# Fitting a minibinder to an alanine-rich helix

How does a protein grip a surface that offers so little to hold? The target here is an EthD family reductase, and the site centres on a helical stretch rich in alanine, whose side chain is a lone methyl group. Glutamines, a glutamate and leucines lie around the alanines, and a strand runs alongside. A binder has to cover the nonpolar surface while leaving the polar groups with partners, either its own atoms or water.

Target sequence: MIRITGTYVWREGARFDHETYEREHMALTRELLTPLGLTRLEAERFLHPKGPRAGEPVAATNAYFASLEQAQAALAQAGAQLAAHVAQYTDLQPQLRLSQLTSIA

Starting minibinder, 87 residues: MEEEEEEFRKRILKIIRKLKKIENEEKQERLLKIVFRLAKEFNVKLPQSEEEAKDNPELAAIWLAGYVYEQSEERFEKLEKFIEELA

Predicted complex (target, then binder):
């Protein structure tokens, strides 16, 4: 199983609209990626009781695919449109990672 | 699914499979330089800087392919040819 993770790291003076991200961006992500092989989608909101400090993650998107080939093709087909939507909820840029998962338990 | 999106998916899968053959460090460095040179030529701003993309030039190529496919067949074809020559 392959996971694409996009992590938003806080910067002093940044803006992050969690409600728009969780509602509108996740809906768009699900709509665009589901026909491209998406098997699971998660939005993480990192908990900062005193507010985030610079360098701390504030949100992350986790998108799951059965294979690396499917994940890479999905990025090519939907990535530009998903990237264009980011400005609607933040002035941060997500840090992208791909990982292979092994299920242990 | 629209016929145009199915054609793009076939072409991008072909590119991805060629990218898997670009295994050695020298070819990966050349791939990175080609991708960012074409991005500048095509006025495309990729989501990662060249420094950030050094560890995964294939990902940068995949991003560029998606951006230029929407722009023109000519630009997409140019990228395809560079990848085939390098692979």
């Amino acid at each position: 199983m392959i996971r694409i993770t996009g992590t938003y790291v806080w910067r002093e003076g940044a803006r992050f609209d969690h409600e728009t991200y969780e509602r509108e961006h996740m809906a768009l992500t699900r709509e665009l990626l589901t026909p491209l092989g998406l098997t699971r989608l998660e939005a993480e909101r990192f908990l900062h009781p005193k507010g985030p400090r610079a360098g701390e993650p504030v949100a992350a998107t986790n998108a799951y695919f059965a294979s690396l080939e499917q994940a890479q093709a999905a990025l090519a087909q939907a990535g530009a449109q998903l990237a264009a939507h980011v400005a609607q909820y933040t002035d941060l840029q997500p840090q992208l990672r791909l990982s292979q998962l092994t299920s242990i338990a | 699914m629209e016929e145009e999106e199915e054609e793009f998916r076939k072409r991008i899968l072909k590119i991805i499979r060629k990218l898997k053959k670009i295994e050695n460090e020298e070819k990966q460095e050349r791939l990175l330089k080609i991708v960012f040179r074409l991005a500048k030529e095509f006025n495309v701003k990729l989501p990662q800087s060249e420094e950030e993309a050094k560890d995964n030039p294939e990902l940068a190529a995949i991003w560029l392919a998606g951006y230029v496919y929407e722009q023109s067949e000519e630009r997409f074809e140019k990228l395809e040819k560079f990848i085939e020559e390098l692979a």

All structures and binding effects here are computed rather than measured, so they may be mistaken.

The binder starts out meeting the target with helices 1 and 4. Each mutant carries one or more swaps, chosen by a script, and is compared with the working design, the best one found up to that point.

## G66Y

Bearing the G66Y swap, the binder is predicted to bind the target far less strongly. Gly66, on binder helix 4, only grazes the target's Ala76, and the tyrosine mutant has no reliable placement on the target. Glycine lets helices approach closely, so there may be no room for a ring here.

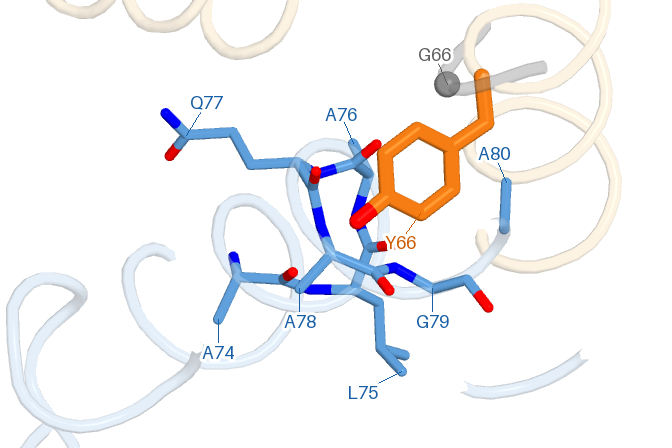
G66Y overlaid on the earlier pose, with the old residue in gray, the new one in orange and target residues Ala74 to Ala80 in blue. Each close-up shows one of several predicted models, with close polar atoms joined by dashes; the text follows the consensus of the predictions, so the two can differ.

## E5K, R9P, I62M and Y67L

Once E5K, R9P, I62M and Y67L are introduced, the design is expected to become a much weaker binder. On binder helix 1, Glu5 brushes the target's Gln77, while Arg9 hydrogen-bonds to that glutamine and to the backbone of target Leu36. On helix 4, Ile62 rests against target Gln72 and Ala76, and Tyr67 against Ala80. No dependable arrangement emerges for the mutant. Proline could both distort helix 1 and remove the arginine's bonds, but its share of the damage is unknown.

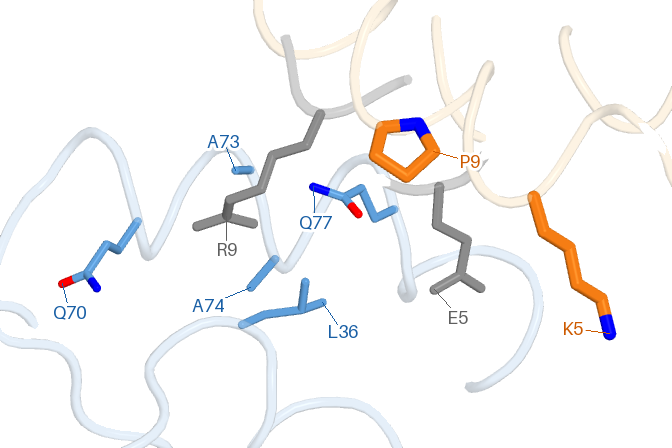
R9P and E5K beside target Leu36, Ala73 and Gln77.

## L59K

With L59K in place, the target is predicted to be engaged far worse than by the working design. Leu59, on binder helix 4, nestles against the target's Leu75 and Leu98, whereas the lysine mutant cannot be docked with confidence. Burying a charge among leucines is costly, which probably explains the loss.

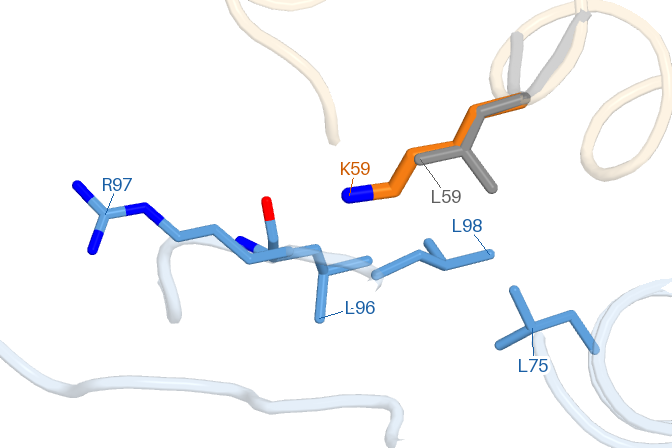
L59K overlaid on the earlier pose, near target Leu75, Leu96 and Leu98.

## I12V

For I12V, the model expects binding to fall sharply. Ile12, on binder helix 1, covers the target's Ala73 and Ala76, and with valine the binder's position becomes uncertain. Valine is only one carbon smaller, but alanines cannot reach out to fill a gap, so the binder probably has to supply the length.

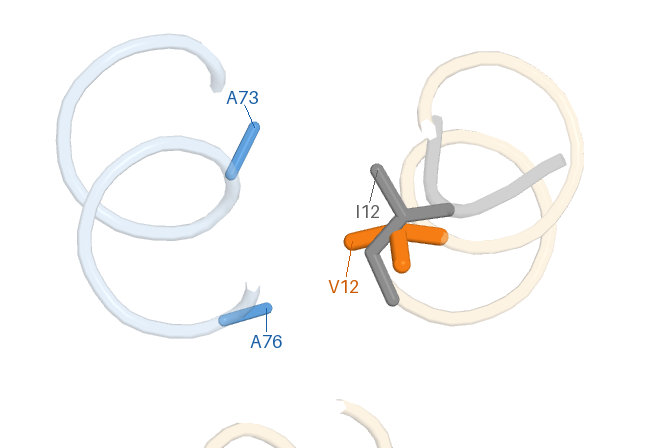
I12V opposite target Ala73 and Ala76.

## I16L

Carrying I16L, the binder is modelled as binding much less strongly. Ile16, a turn further along binder helix 1, lies against target Gln72 and Ala73, and the leucine mutant yields no convincing complex. Both side chains are hydrophobic and equal in size, which suggests that the position of the branch matters.

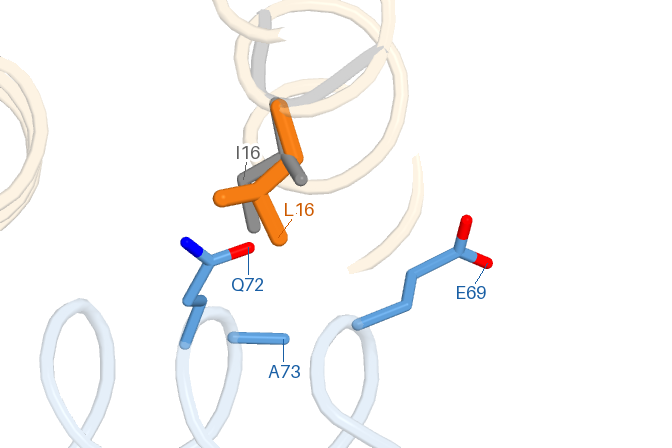
I16L overlaid on the earlier pose, near target Glu69, Gln72 and Ala73.

## R9N, K20D, E58Q and Q71K

Once R9N, K20D, E58Q and Q71K are introduced, predicted binding becomes far weaker. The binder's Lys20 and Gln71 have no lasting contact with the target, and its Glu58 only skims target Gln72. Arg9 is the natural suspect, since asparagine may be too short to bridge target Leu36 and Gln77. However, the swaps come together, and the mutant's placement is too doubtful to settle the matter.

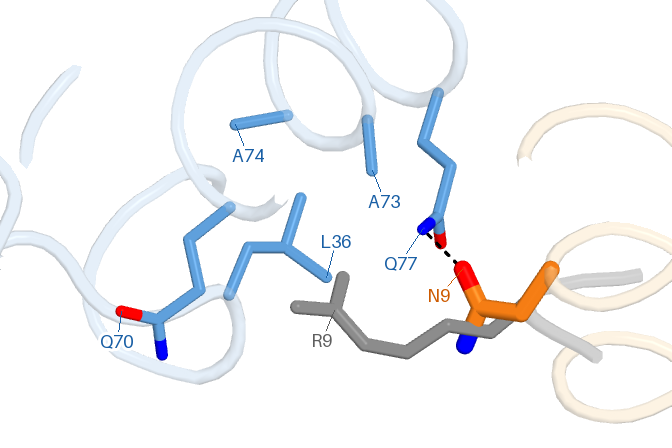
R9N near target Leu36, Ala73 and Gln77.

## I12V, R17E, G66L and Y67D

With I12V, R17E, G66L and Y67D in place, the target is expected to be engaged far less well, and no clear binding geometry remains. I12V is already damaging alone. In addition, Arg17 on binder helix 1 forms a salt bridge with target Glu69, which a glutamate would tend to repel. Leucine may crowd the binder's Gly66 site, and aspartate puts a charge where Tyr67 covers target Ala80.

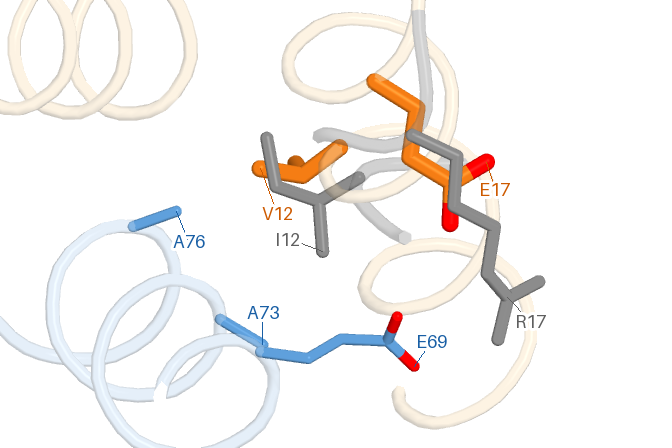
I12V and R17E overlaid on the earlier pose, facing target Glu69, Ala73 and Ala76.

## I12A

For I12A, the model expects a steep drop in binding. The binder gives up the isoleucine that spans target Ala73 and Ala76, and it no longer finds a definite seat. As with valine, the likely problem is insufficient reach.

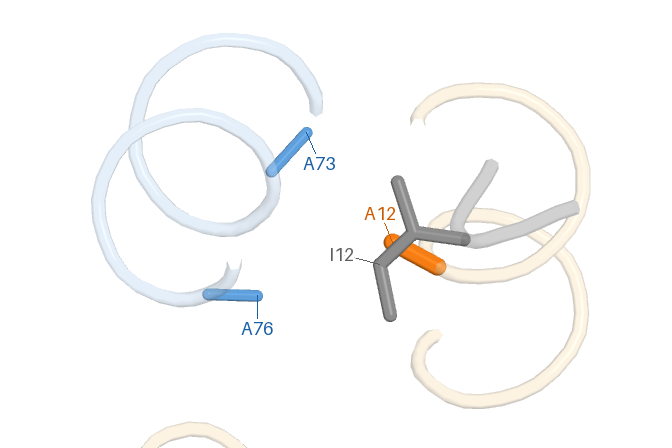
I12A opposite target Ala73 and Ala76.

## R9L, L13K, I16R and G66M

Bearing R9L, L13K, I16R and G66M, the binder is predicted to hold the target far less strongly. Leucine cannot make the side-chain hydrogen bonds of binder Arg9. Positive charges replace Leu13 and Ile16, which both touch target Ala73, and methionine adds bulk at Gly66. Any of these could explain why the mutant lacks a credible fit. The starting sequence remains the working design.

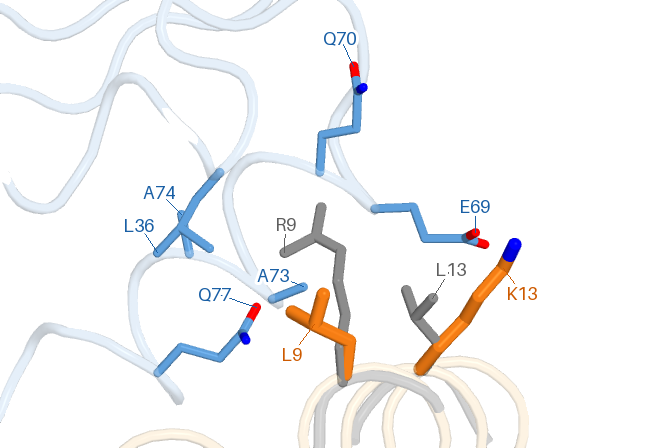
R9L and L13K overlaid on the earlier pose, near target Leu36, Glu69, Ala73 and Gln77.

## K45P

Once K45P is introduced, the design is predicted to become a tighter binder. Position 45 lies in a binder loop, and neither lysine nor proline keeps contact with the target. Nearby, though, binder Pro47 now leans on target Leu96, and binder Gln48 hydrogen-bonds to that leucine's backbone. On helix 1, Phe8 loses its contact with target Ala76, and Leu13 its contact with Ala73.

Proline restricts backbone rotation, so it may hold the loop in a shape that suits the target's strand. K45P joins the working design.

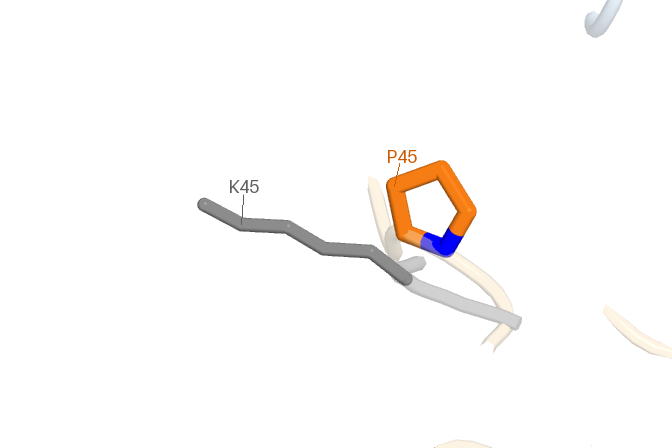
K45P in the binder, with no target residue close enough to be drawn.

## F8G, L13K and L46F

With F8G, L13K and L46F in place, modelled engagement is far worse than for the new working design. Beforehand, binder Phe8 rests on target Gln77, Leu13 rests on target Glu69, and the backbone of loop residue Leu46 hydrogen-bonds to target Gln93. Afterwards, the complex is poorly defined. Glycine removes the ring and tends to loosen helices, but the other swaps may contribute too.

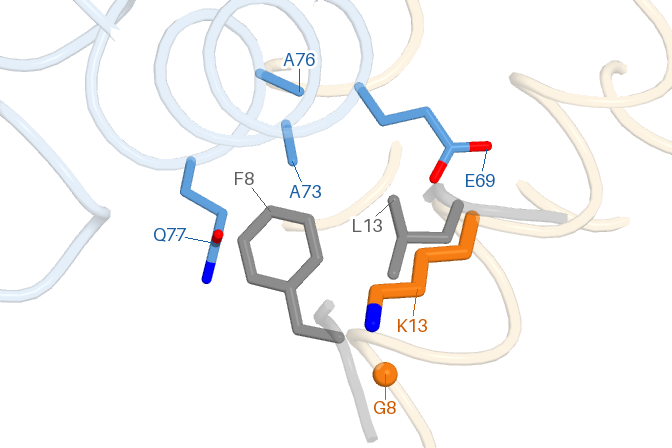
L13K and F8G overlaid on the earlier pose, near target Glu69, Ala73, Ala76 and Gln77.

## W63Y

For W63Y, binding is expected to fall a long way. Trp63, on binder helix 4, stretches across the target's Leu75, Gly79, Ala83 and Leu96. Tyrosine keeps Leu75 and Gly79 but loses the others, and a new contact between binder Glu52 and target Gln95 does not compensate. Tryptophan's fused rings appear to provide the breadth needed to span helix and strand.

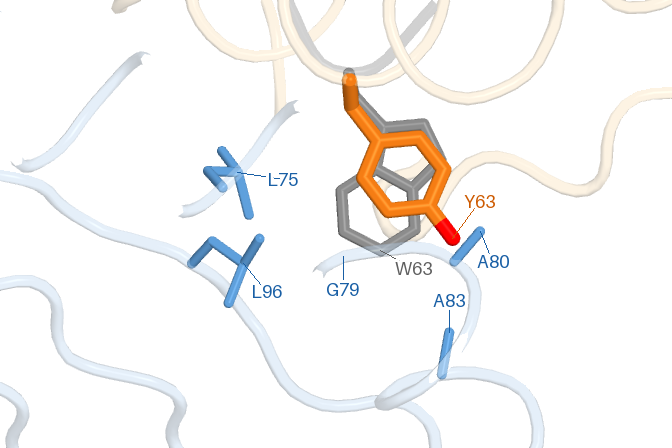
W63Y among target Leu75, Gly79, Ala80, Ala83 and Leu96.

## F8Y, R9E, I16Y and N56L

Carrying F8Y, R9E, I16Y and N56L, the binder is computed to bind much less strongly, with no trustworthy orientation. Binder Phe8 and Arg9 both lie against target Gln77, and the swaps add a hydroxyl to one and reverse the other's charge. Tyrosine may also fit poorly where Ile16 meets target Gln72 and Ala73. The binder's loop residue Asn56 only brushes target Leu98. The individual effects cannot be separated.

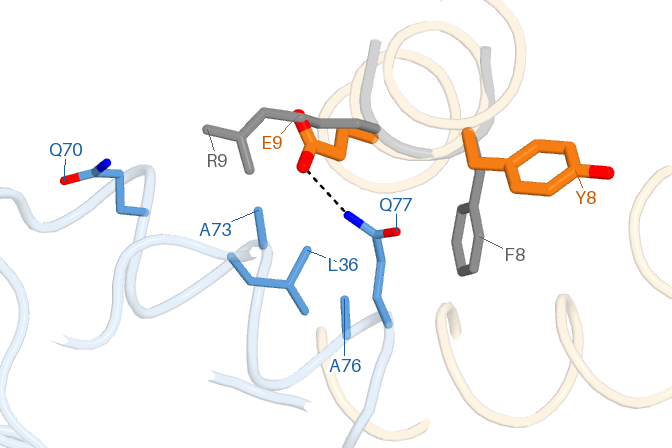
R9E and F8Y near target Leu36, Ala76 and Gln77.

## F8Q, P47L and Y67L

Once F8Q, P47L and Y67L are introduced, the model sees a far weaker binder and cannot position it reliably. Each swap removes a binder ring from the interface: Phe8 from target Gln77, Pro47 from target Leu96 and Tyr67 from target Ala80. The more flexible replacements may cover these spots less well, though none is tested alone.

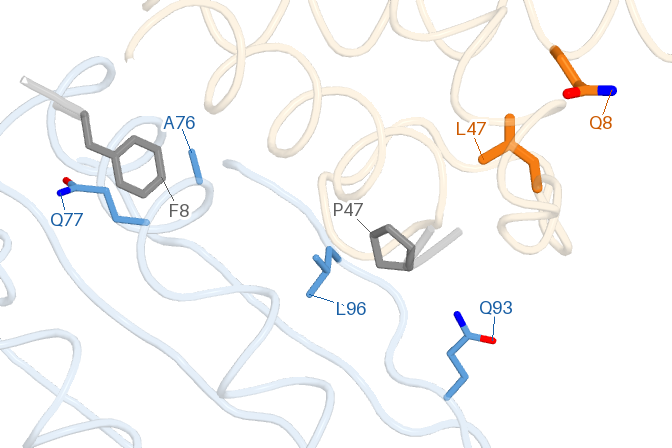
P47L and F8Q overlaid on the earlier pose, with target Ala76, Gln77, Gln93 and Leu96.

## F8I

With F8I in place, the target is predicted to be engaged worse than by the working design, though the loss is milder than the earlier ones. Binder Phe8 presses against target Gln77, which isoleucine scarcely reaches. Hydrophobicity alone seems insufficient here, and the ring's length and flat face probably help.

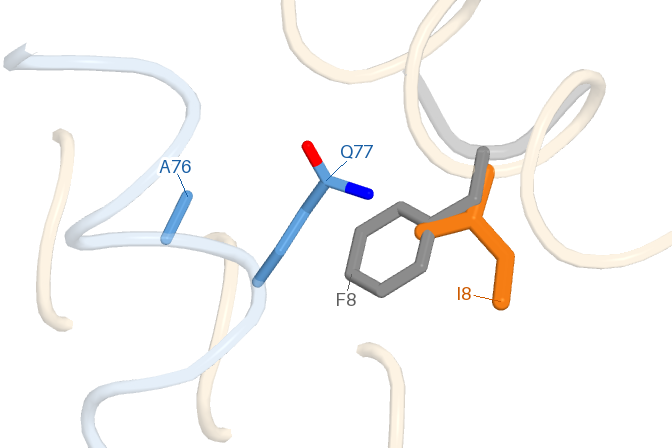
F8I beside target Ala76 and Gln77.

## E23T, R37E, I62V and Y67F

For E23T, R37E, I62V and Y67F together, the model expects binding to rise. Binder positions 23, in a loop, and 37, in helix 2, have no steady hold on the target before or after. Val62 keeps isoleucine's contacts with target Gln72 and Ala76, and Phe67 still covers target Ala80, so tyrosine's hydroxyl looks dispensable.

Elsewhere, binder Glu58 gains a hydrogen bond to target Gln72. The backbone of target Leu96 now bonds to the backbone of binder Pro47 and loses its bond to Gln48. No single swap can claim the gain, and all four enter the working design.

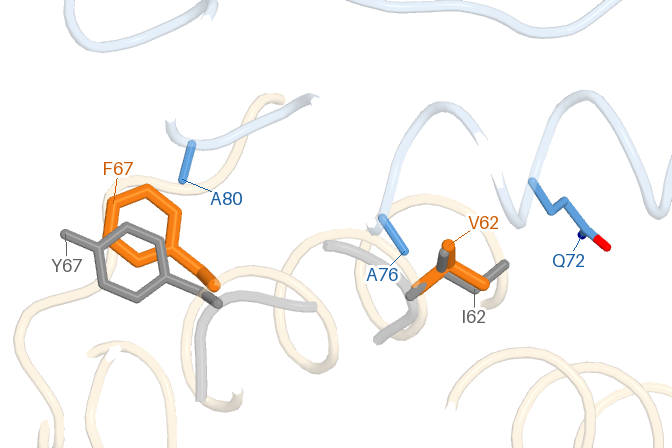
I62V and Y67F facing target Gln72, Ala76 and Ala80.

## E2S, E3K and Q48L

Bearing E2S, E3K and Q48L, the binder is predicted to bind more strongly. Binder positions 2 and 3 make no persistent target contact in either form, and Leu48 grazes target Leu96 just as glutamine does, so the swapped residues' own contacts do not explain the gain.

Other binder residues shift instead. Met1 settles against target Leu36, Arg9 recovers its hydrogen bond to the Leu36 backbone, and Phe8 regains target Ala76, while Leu59 loses target Leu75. The start of helix 1 may simply sit better. All three swaps are kept.

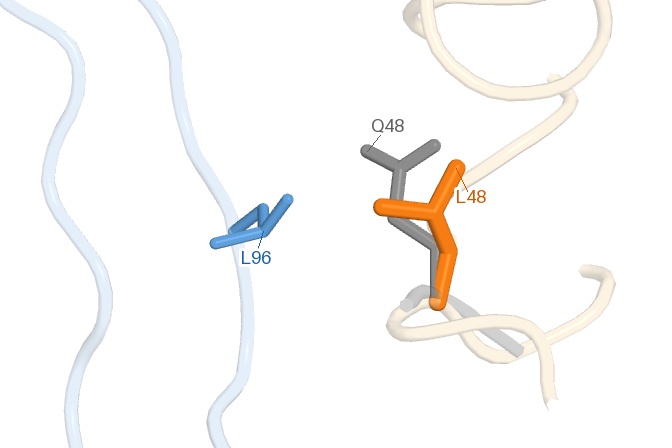
Q48L beside target Leu96.

## What this target wants

The best design overall carries E2S, E3K, E23T, R37E, K45P, Q48L, I62V and Y67F. It is predicted to bind far better than the starting design, and its interface is modelled with confidence.

Final sequence: MSKEEEEFRKRILKIIRKLKKITNEEKQERLLKIVFELAKEFNVPLPLSEEEAKDNPELAAVWLAGFVYEQSEERFEKLEKFIEELA

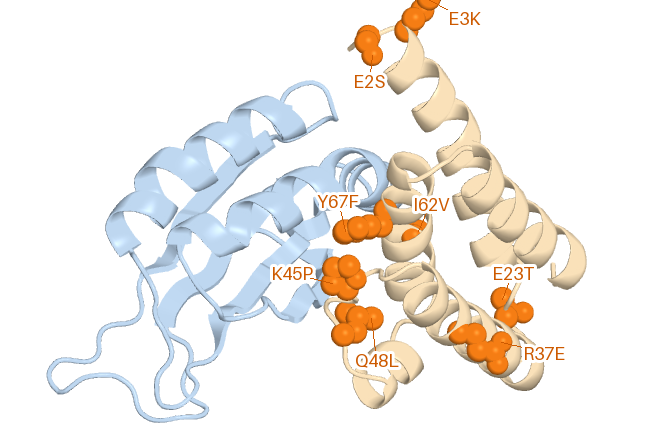
The final complex, with the target in pale blue, the binder in pale orange and the side chains that differ from the start as orange spheres.

The predictions favor closely fitted hydrophobic side chains over the target's alanines. On binder helix 1, that means isoleucine at positions 12 and 16, around target Ala73, and phenylalanine at position 8, against target Ala76 and Gln77. The best design also keeps Arg9 for hydrogen bonds, Arg17 for the salt bridge to target Glu69 and Leu13 against the same glutamate, although these three are only ever changed alongside other residues.

On binder helix 4, the predictions favor nonpolar Leu59 among the target's leucines and broad Trp63 between its helix and strand. Position 62 accepts isoleucine or valine, position 67 accepts tyrosine or phenylalanine, and position 66 appears best left as glycine. In the binder's loop, proline is favored at position 45, probably because it helps Pro47 meet target Leu96.

The changes to avoid, on this computed evidence, are bulk at binder position 66, a positive charge at 59, and smaller side chains at 8, 12 or 63. Even a conservative swap such as I16L can be costly, which suggests that this surface depends on the binder to supply a precise shape.